Nanobody variants against a mycobacterial GAF domain

A glutamate on a loop just ahead of a helix marked the site on the target, a GAF domain-containing protein from Mycobacterium. The same site included aspartates, tryptophans and a short run of alanines. All effects described here were computed from the interfaces of predicted structures, and none was measured.

The target sequence was: MSWCTVLRSSGGELHRLAGSPGAPETRANSAPWLPIERAAALDGGADWVPQAWRDMDTTMVAAPLGDTHTAVVLGRPGPEFRPSEVARLGYLAGIVATMLR

The starting nanobody was: EVQLVESGGGLVQPGGSLRLSCAASGRLSSFAITAWFRQAPGQEREFVAGIKRRRDKTLYADSVRGRFTNSRDNSKNTLYLQMNSLRAEDTAVYYCAAAYNYYADDSPKLGSFSYWGQGTLVTVSS

The two are predicted to dock like this:
Amino acid sequence: MSWCTVLRSSGGELHRLAGSPGAPETRANSAPWLPIERAAALDGGADWVPQAWRDMDTTMVAAPLGDTHTAVVLGRPGPEFRPSEVARLGYLAGIVATMLR
Amino acid sequence: EVQLVESGGGLVQPGGSLRLSCAASGRLSSFAITAWFRQAPGQEREFVAGIKRRRDKTLYADSVRGRFTNSRDNSKNTLYLQMNSLRAEDTAVYYCAAAYNYYADDSPKLGSFSYWGQGTLVTVSS
């Protein structure tokens, strides 16, 4: 199942600002890929990933949302995101951030 | 704080071999990609070899494919670059690099990497 969440790193803590149903729970843990300057793939099996996310064999992509310490993350089982899909997330996140001003 | 330290550089004759090591202070299994870059005098730093953590996918620049082997040992927290059949044009400072994310193309770029070592010199000369 595909999911979406918005995370913010602040004061050494990671906060979940929003999430779709099915998004993994995020505790105050690490997101070493923050700050993030442009849309990029994340490695869903890396040691920093919460165990619940690793157990789902998830592929992930993230993009900055308004600033580099806040990001939208999409996750899904199955194939890695194509370059065009990563770029699309980046464009959409940029549009959303502009609208939120 | 992540630190990367390269070692193993030196002087070698053409056709010879060297193995470079890169010791990491952080856990290698946390990075999405680790890589080797090199910079010859007067040239831009260029990609040499990389390893994506997912599926252990190895990537090589065309100029080194078949001659260099990139690997990692997570238990020793160390990256290796085995360089065989060395040529004069392989003379450069070699850098280890790492990132927690990656862009989806097959050509890792300098700007994709957040952590760098200070480099180790490899000289291939008669």

Numbering runs sequentially along each chain and follows no antibody scheme. Every mutation was made in the nanobody, on the best design so far, called the template. The starting design could not be placed on the target with confidence.

The first variant changed R to E at position 54, in CDR2, and was predicted to bind worse. The charge was reversed, but neither version had a reliable pose from which to read a cause.

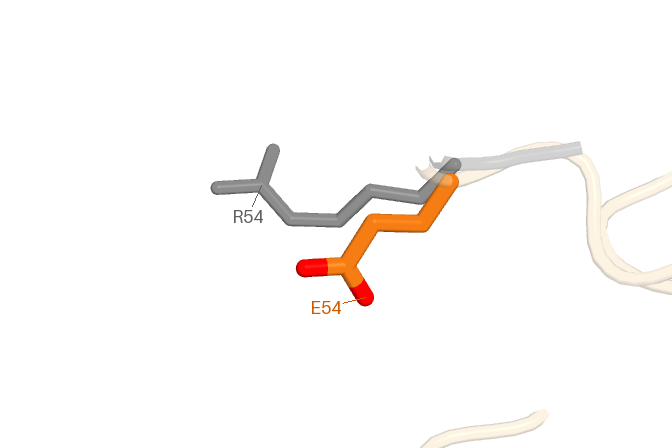
R to E at position 54, with the old binder overlaid on the new pose, the old side chain gray and the new one orange; target residues, blue in close-ups, are too distant to appear. In every panel, a dashed line is a polar contact in that particular model; the text goes by what most predictions agree on, which may be fewer bonds.

Changing Y to L at both positions 100 and 102, in CDR3, reduced predicted binding. Two aromatic rings gave way to smaller aliphatic groups, and the placement stayed uncertain.

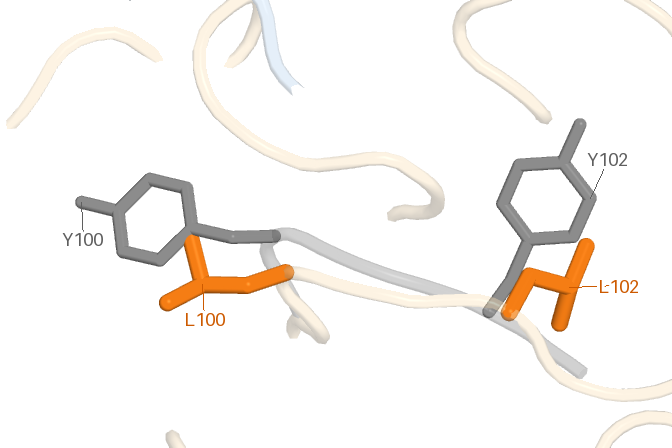
Y to L at positions 100 and 102, with the old binder overlaid on the new pose and no target residue in range.

The next variant combined Y to S at position 103, A to G at position 104 and S to D at position 112, and came out behind in the prediction. Serine and glycine may have loosened CDR3, though there were no dependable contacts to check this against.

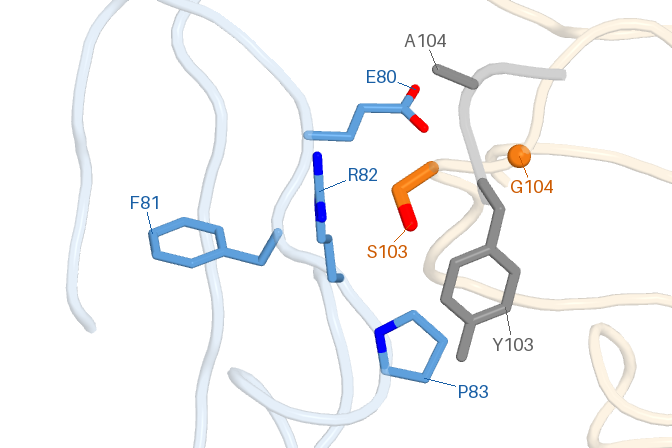
Y to S at position 103 and A to G at position 104 near target E80 to P83, with the old binder overlaid on the new pose.

With Y to V at position 102 alone, predicted binding was essentially unchanged. The nanobody still found no definite orientation, and the template kept its tyrosine.

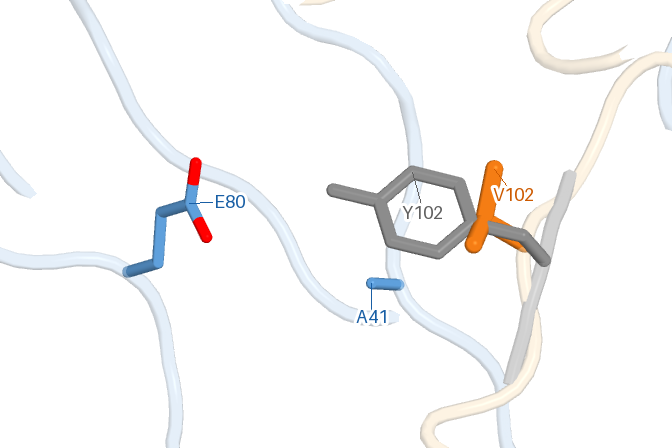
Y to V at position 102, with target A41 and E80.

S to T at position 30, in CDR1, was expected to hurt. It added only a methyl group, and the uncertain structures left the loss unexplained.

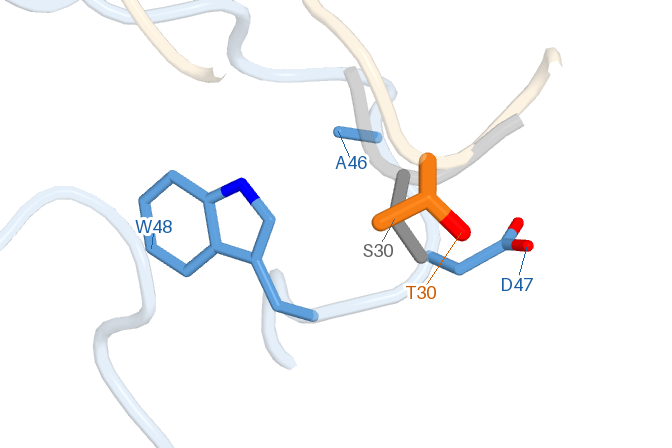
S to T at position 30, with target A46, D47 and W48.

Pairing S to D at position 30 with N to L at position 101 was expected to reduce affinity. An acid in CDR1 and a hydrophobic group in CDR3 together failed to settle the pose.

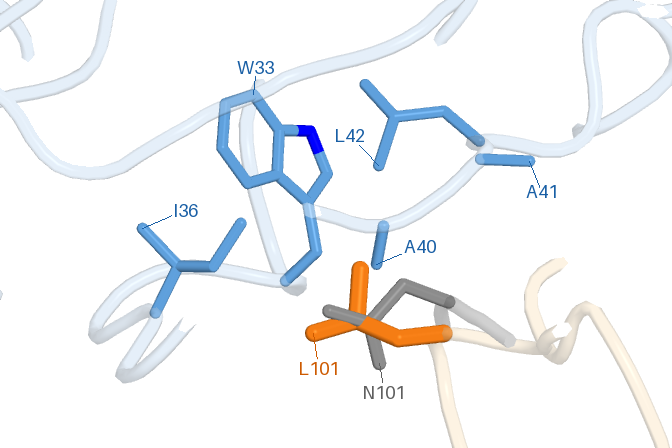
N to L at position 101, with target W33, I36 and A40 to L42.

A variant with F to K at position 31 and R to H at position 53 was predicted to bind worse. It effectively moved a positive charge from CDR2 to CDR1 at the cost of a phenyl ring, again without a trustworthy interface.

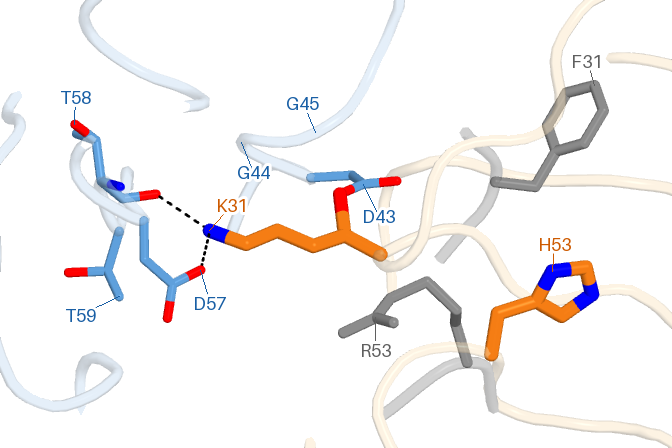
F to K at position 31 and R to H at position 53 near target D43 to G45 and D57 to T59, with the old binder overlaid on the new pose.

R to F at position 54 with Y to N at position 102 also fell behind in the prediction. CDR2 gained a ring and CDR3 lost one, but the placement remained unresolved, and the starting design was still the template.

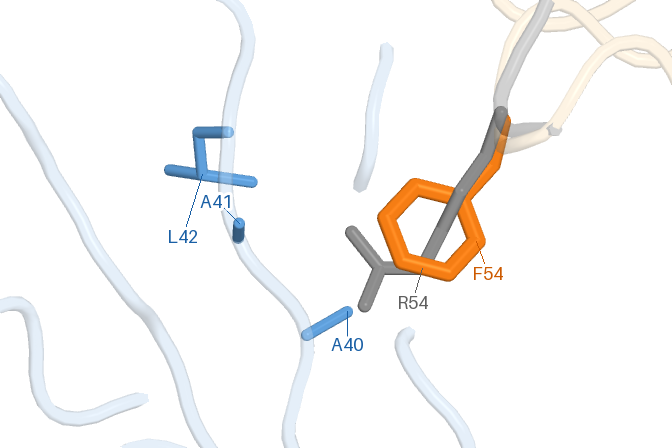
R to F at position 54 near target A40 to L42, with the old binder overlaid on the new pose.

K to R at position 52 with A to L at position 104 improved predicted binding, and this variant became the template. The nanobody now had a confident pose, in which its R52 formed a salt bridge with target E80 and its L104 lay against target E80 and P83. Arginine reaches farther than lysine, and leucine offers a proline ring more nonpolar surface than alanine does. Either mutation, or both, could have anchored the pose.

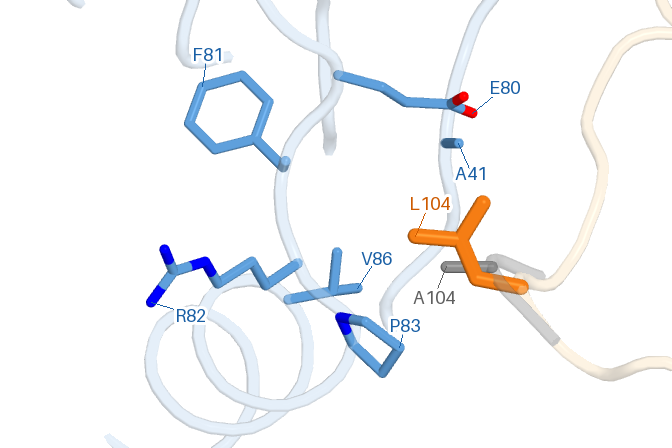
A to L at position 104, with target A41, E80 to P83 and V86.

Y to F at position 100 and L to I at position 104 were together expected to hurt. Binder F100 rested on target P32 and W33 as the tyrosine had, while I104 retained target E80 and P83 and added A41. These contacts did not explain the loss. The missing hydroxyl or isoleucine's branch near the backbone may have mattered, and neither mutation was kept.

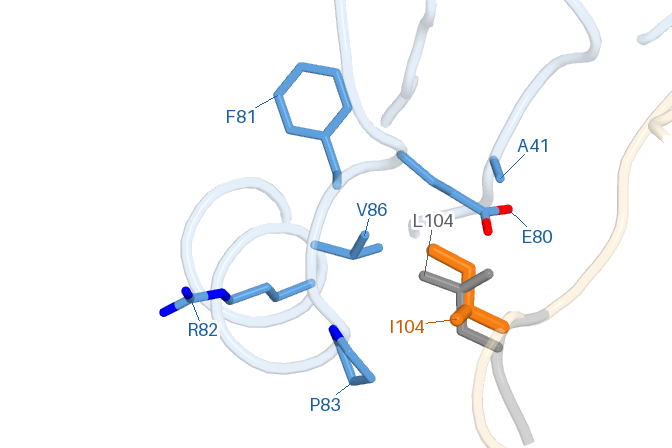
L to I at position 104, with target A41, E80 to P83 and V86.

A variant carrying S to R at position 29, A to F at position 32 and N to A at position 101 came out ahead in the prediction. Binder R29 preserved the backbone hydrogen bond to target D47 and replaced serine's other hydrogen bond with a salt bridge and packing on that aspartate. Binder A32 had only grazed target D43, whereas F32 lay across A41, L42 and D43. Binder A101 made just glancing contacts where asparagine had packed against target A40.

Elsewhere, binder R54 moved its salt bridge from target D57 to E80, and binder Y102 lost its packing on target A41 and its hydrogen bond to E80. The gains in CDR1 plausibly outweighed the losses, and all three mutations were carried forward.

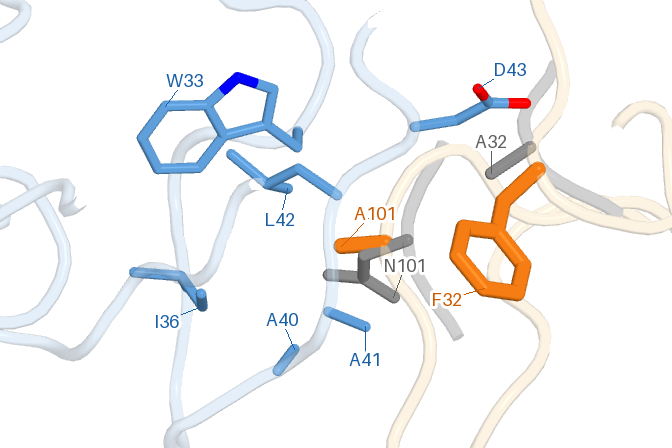
N to A at position 101 and A to F at position 32, with target W33, I36 and A40 to D43.

With R to H at position 29 and R to M at position 54, predicted binding was sharply reduced. The arginines had paired with target D47 and E80 respectively, and the variant no longer had a defined pose. Methionine and a mostly neutral histidine were probably poor partners for those acids, although their effects could not be separated.

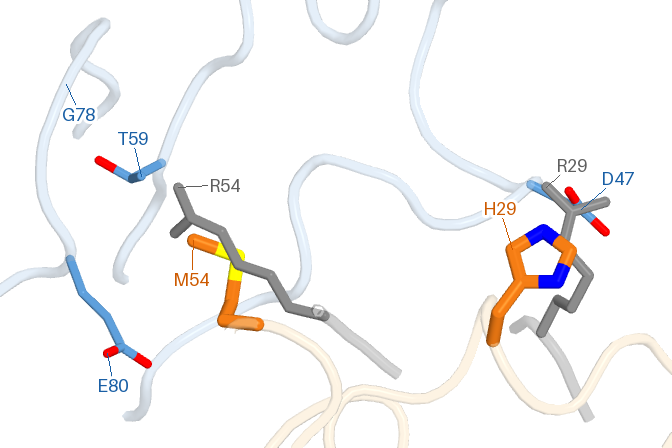
R to M at position 54 and R to H at position 29, with target D47, T59, G78 and E80.

Y to D at position 103 plus L to E at position 110 was expected to enhance affinity, and both entered the template. Binder Y103 had covered target R38, A39 and A40, whereas D103 merely brushed A39, A40, P83 and V86. Position 110 had no steady contact before or after. Binder L104 gained packing against target E80 and F81, so a smaller neighbour may have let it seat better. Binder R54 lost its hold on target E80, suggesting that this salt bridge was dispensable here.

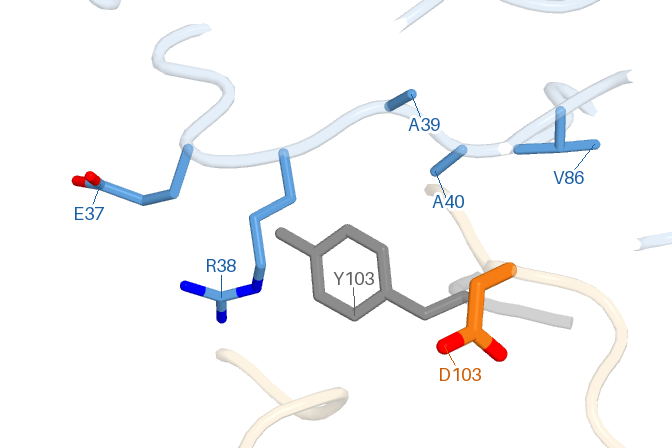
Y to D at position 103, with target E37 to A40 and V86.

The variant with D to E at position 106 was predicted to bind better and became the template. This CDR3 side chain kept its charge and grew by one methylene. Neither version touched the target consistently, so the contacts offered no explanation.

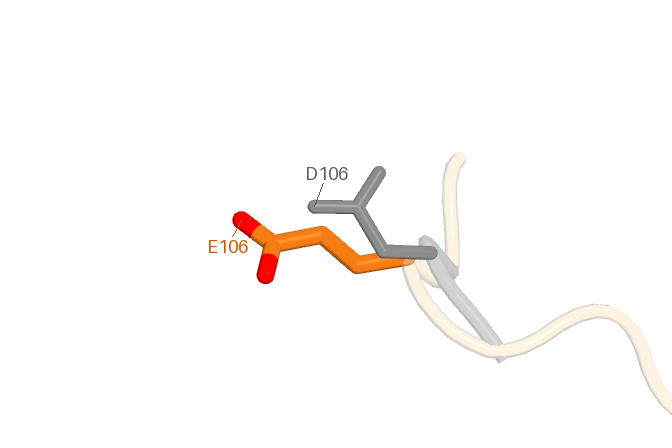
D to E at position 106, with no target residue close enough to draw.

Combining F to Q at position 32, Y to R at position 102 and Y to D at position 115 was expected to hurt badly. In the template, F32 had covered target A41 to D43, Y102 had made a backbone-to-backbone hydrogen bond with target A41, and Y115 had skimmed target P32. With all three rings replaced by polar or charged groups, no reliable pose remained. Lost packing was a likely contributor, but no single mutation could be blamed.

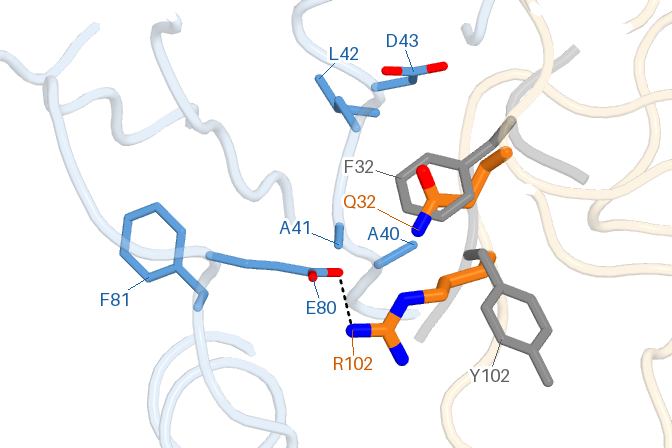
F to Q at position 32 and Y to R at position 102, with target A40 to D43, E80 and F81.

Y to L at position 100 with S to G at position 112 came out far behind in the prediction, and the placement became uncertain. Binder Y100 had rested on target P32 and W33, while S112 had only lightly touched target R38. Proline and tryptophan both pack well against aromatic rings, which made the lost tyrosine the likelier cause, though glycine could also have loosened CDR3.

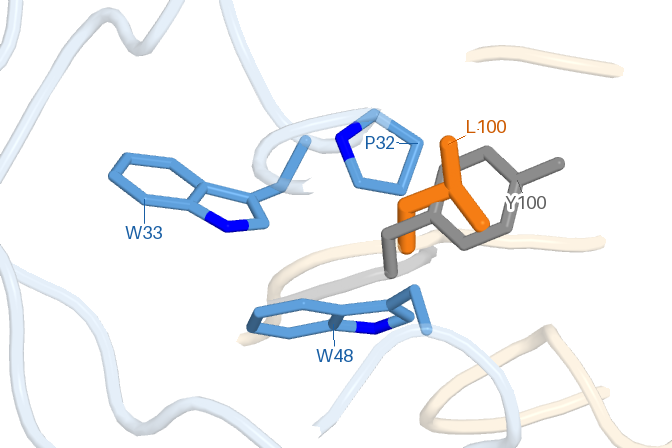
Y to L at position 100, with target P32, W33 and W48.

F to L at position 32, on its own, greatly reduced predicted binding. The phenyl ring had spanned target A41, L42 and D43, and with leucine the model could no longer position the nanobody confidently. Alanine had supported a pose in an earlier template, so size alone was an unlikely explanation. A flat ring may have fitted this stretch of loop where a branched side chain sat awkwardly.

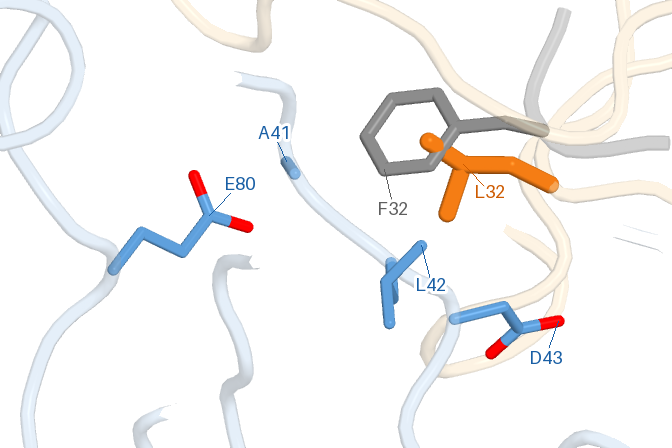
F to L at position 32, with target A41 to D43 and E80.

G to K at position 111, in CDR3, was expected to help and was kept. Both residues used their backbone to hydrogen-bond with target R38, so no new contact accounted for the gain. Replacing glycine may have stiffened the loop around that bond.

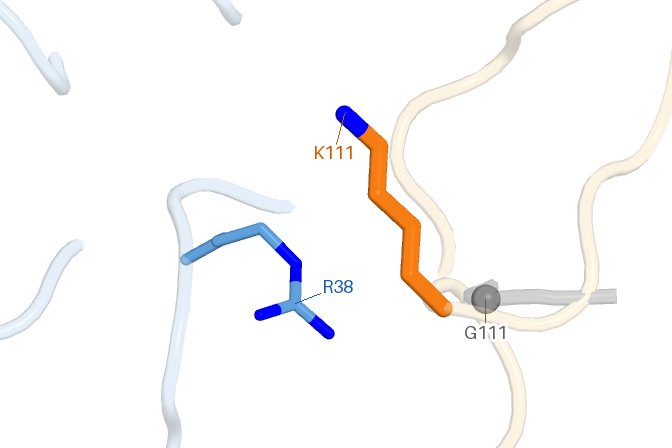
G to K at position 111, with target R38.

That variant was the best overall, with a confident interface and far better predicted binding than the start. It carried R29, F32, R52, A101, D103, L104, E106, E110 and K111.

Its sequence was: EVQLVESGGGLVQPGGSLRLSCAASGRLRSFFITAWFRQAPGQEREFVAGIRRRRDKTLYADSVRGRFTNSRDNSKNTLYLQMNSLRAEDTAVYYCAAAYAYDLDESPKEKSFSYWGQGTLVTVSS

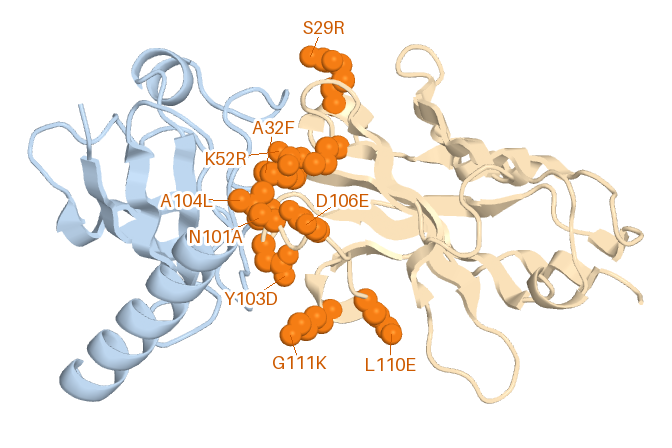
The final complex, with the target pale blue, the nanobody pale orange and side chains that differ from the start as orange spheres.

The predictions favored a binder that met this target's loop acids with arginines: R27 and R29 at target D47, R53 at target D43, and R52 at target E80. They also favored well-fitted packing, with a phenyl ring at binder position 32 over target A41 to D43, a tyrosine at 100 on target P32 and W33, and a leucine at 104 among target A41, E80, F81, P83 and V86. Hydrogen bonds completed the modelled interface, from binder S30 to the backbone of target W48, and from the backbones of binder Y102 and K111 to target A41 and R38 respectively. Acidic side chains were accommodated at binder positions 103, 106 and 110, which made little or no contact.

The clearest thing to avoid was leucine in place of the ring at binder position 32. On the weaker evidence of combined mutations, the predictions also disfavored giving up R29 together with R54, replacing Y100, or exchanging L104 even for isoleucine.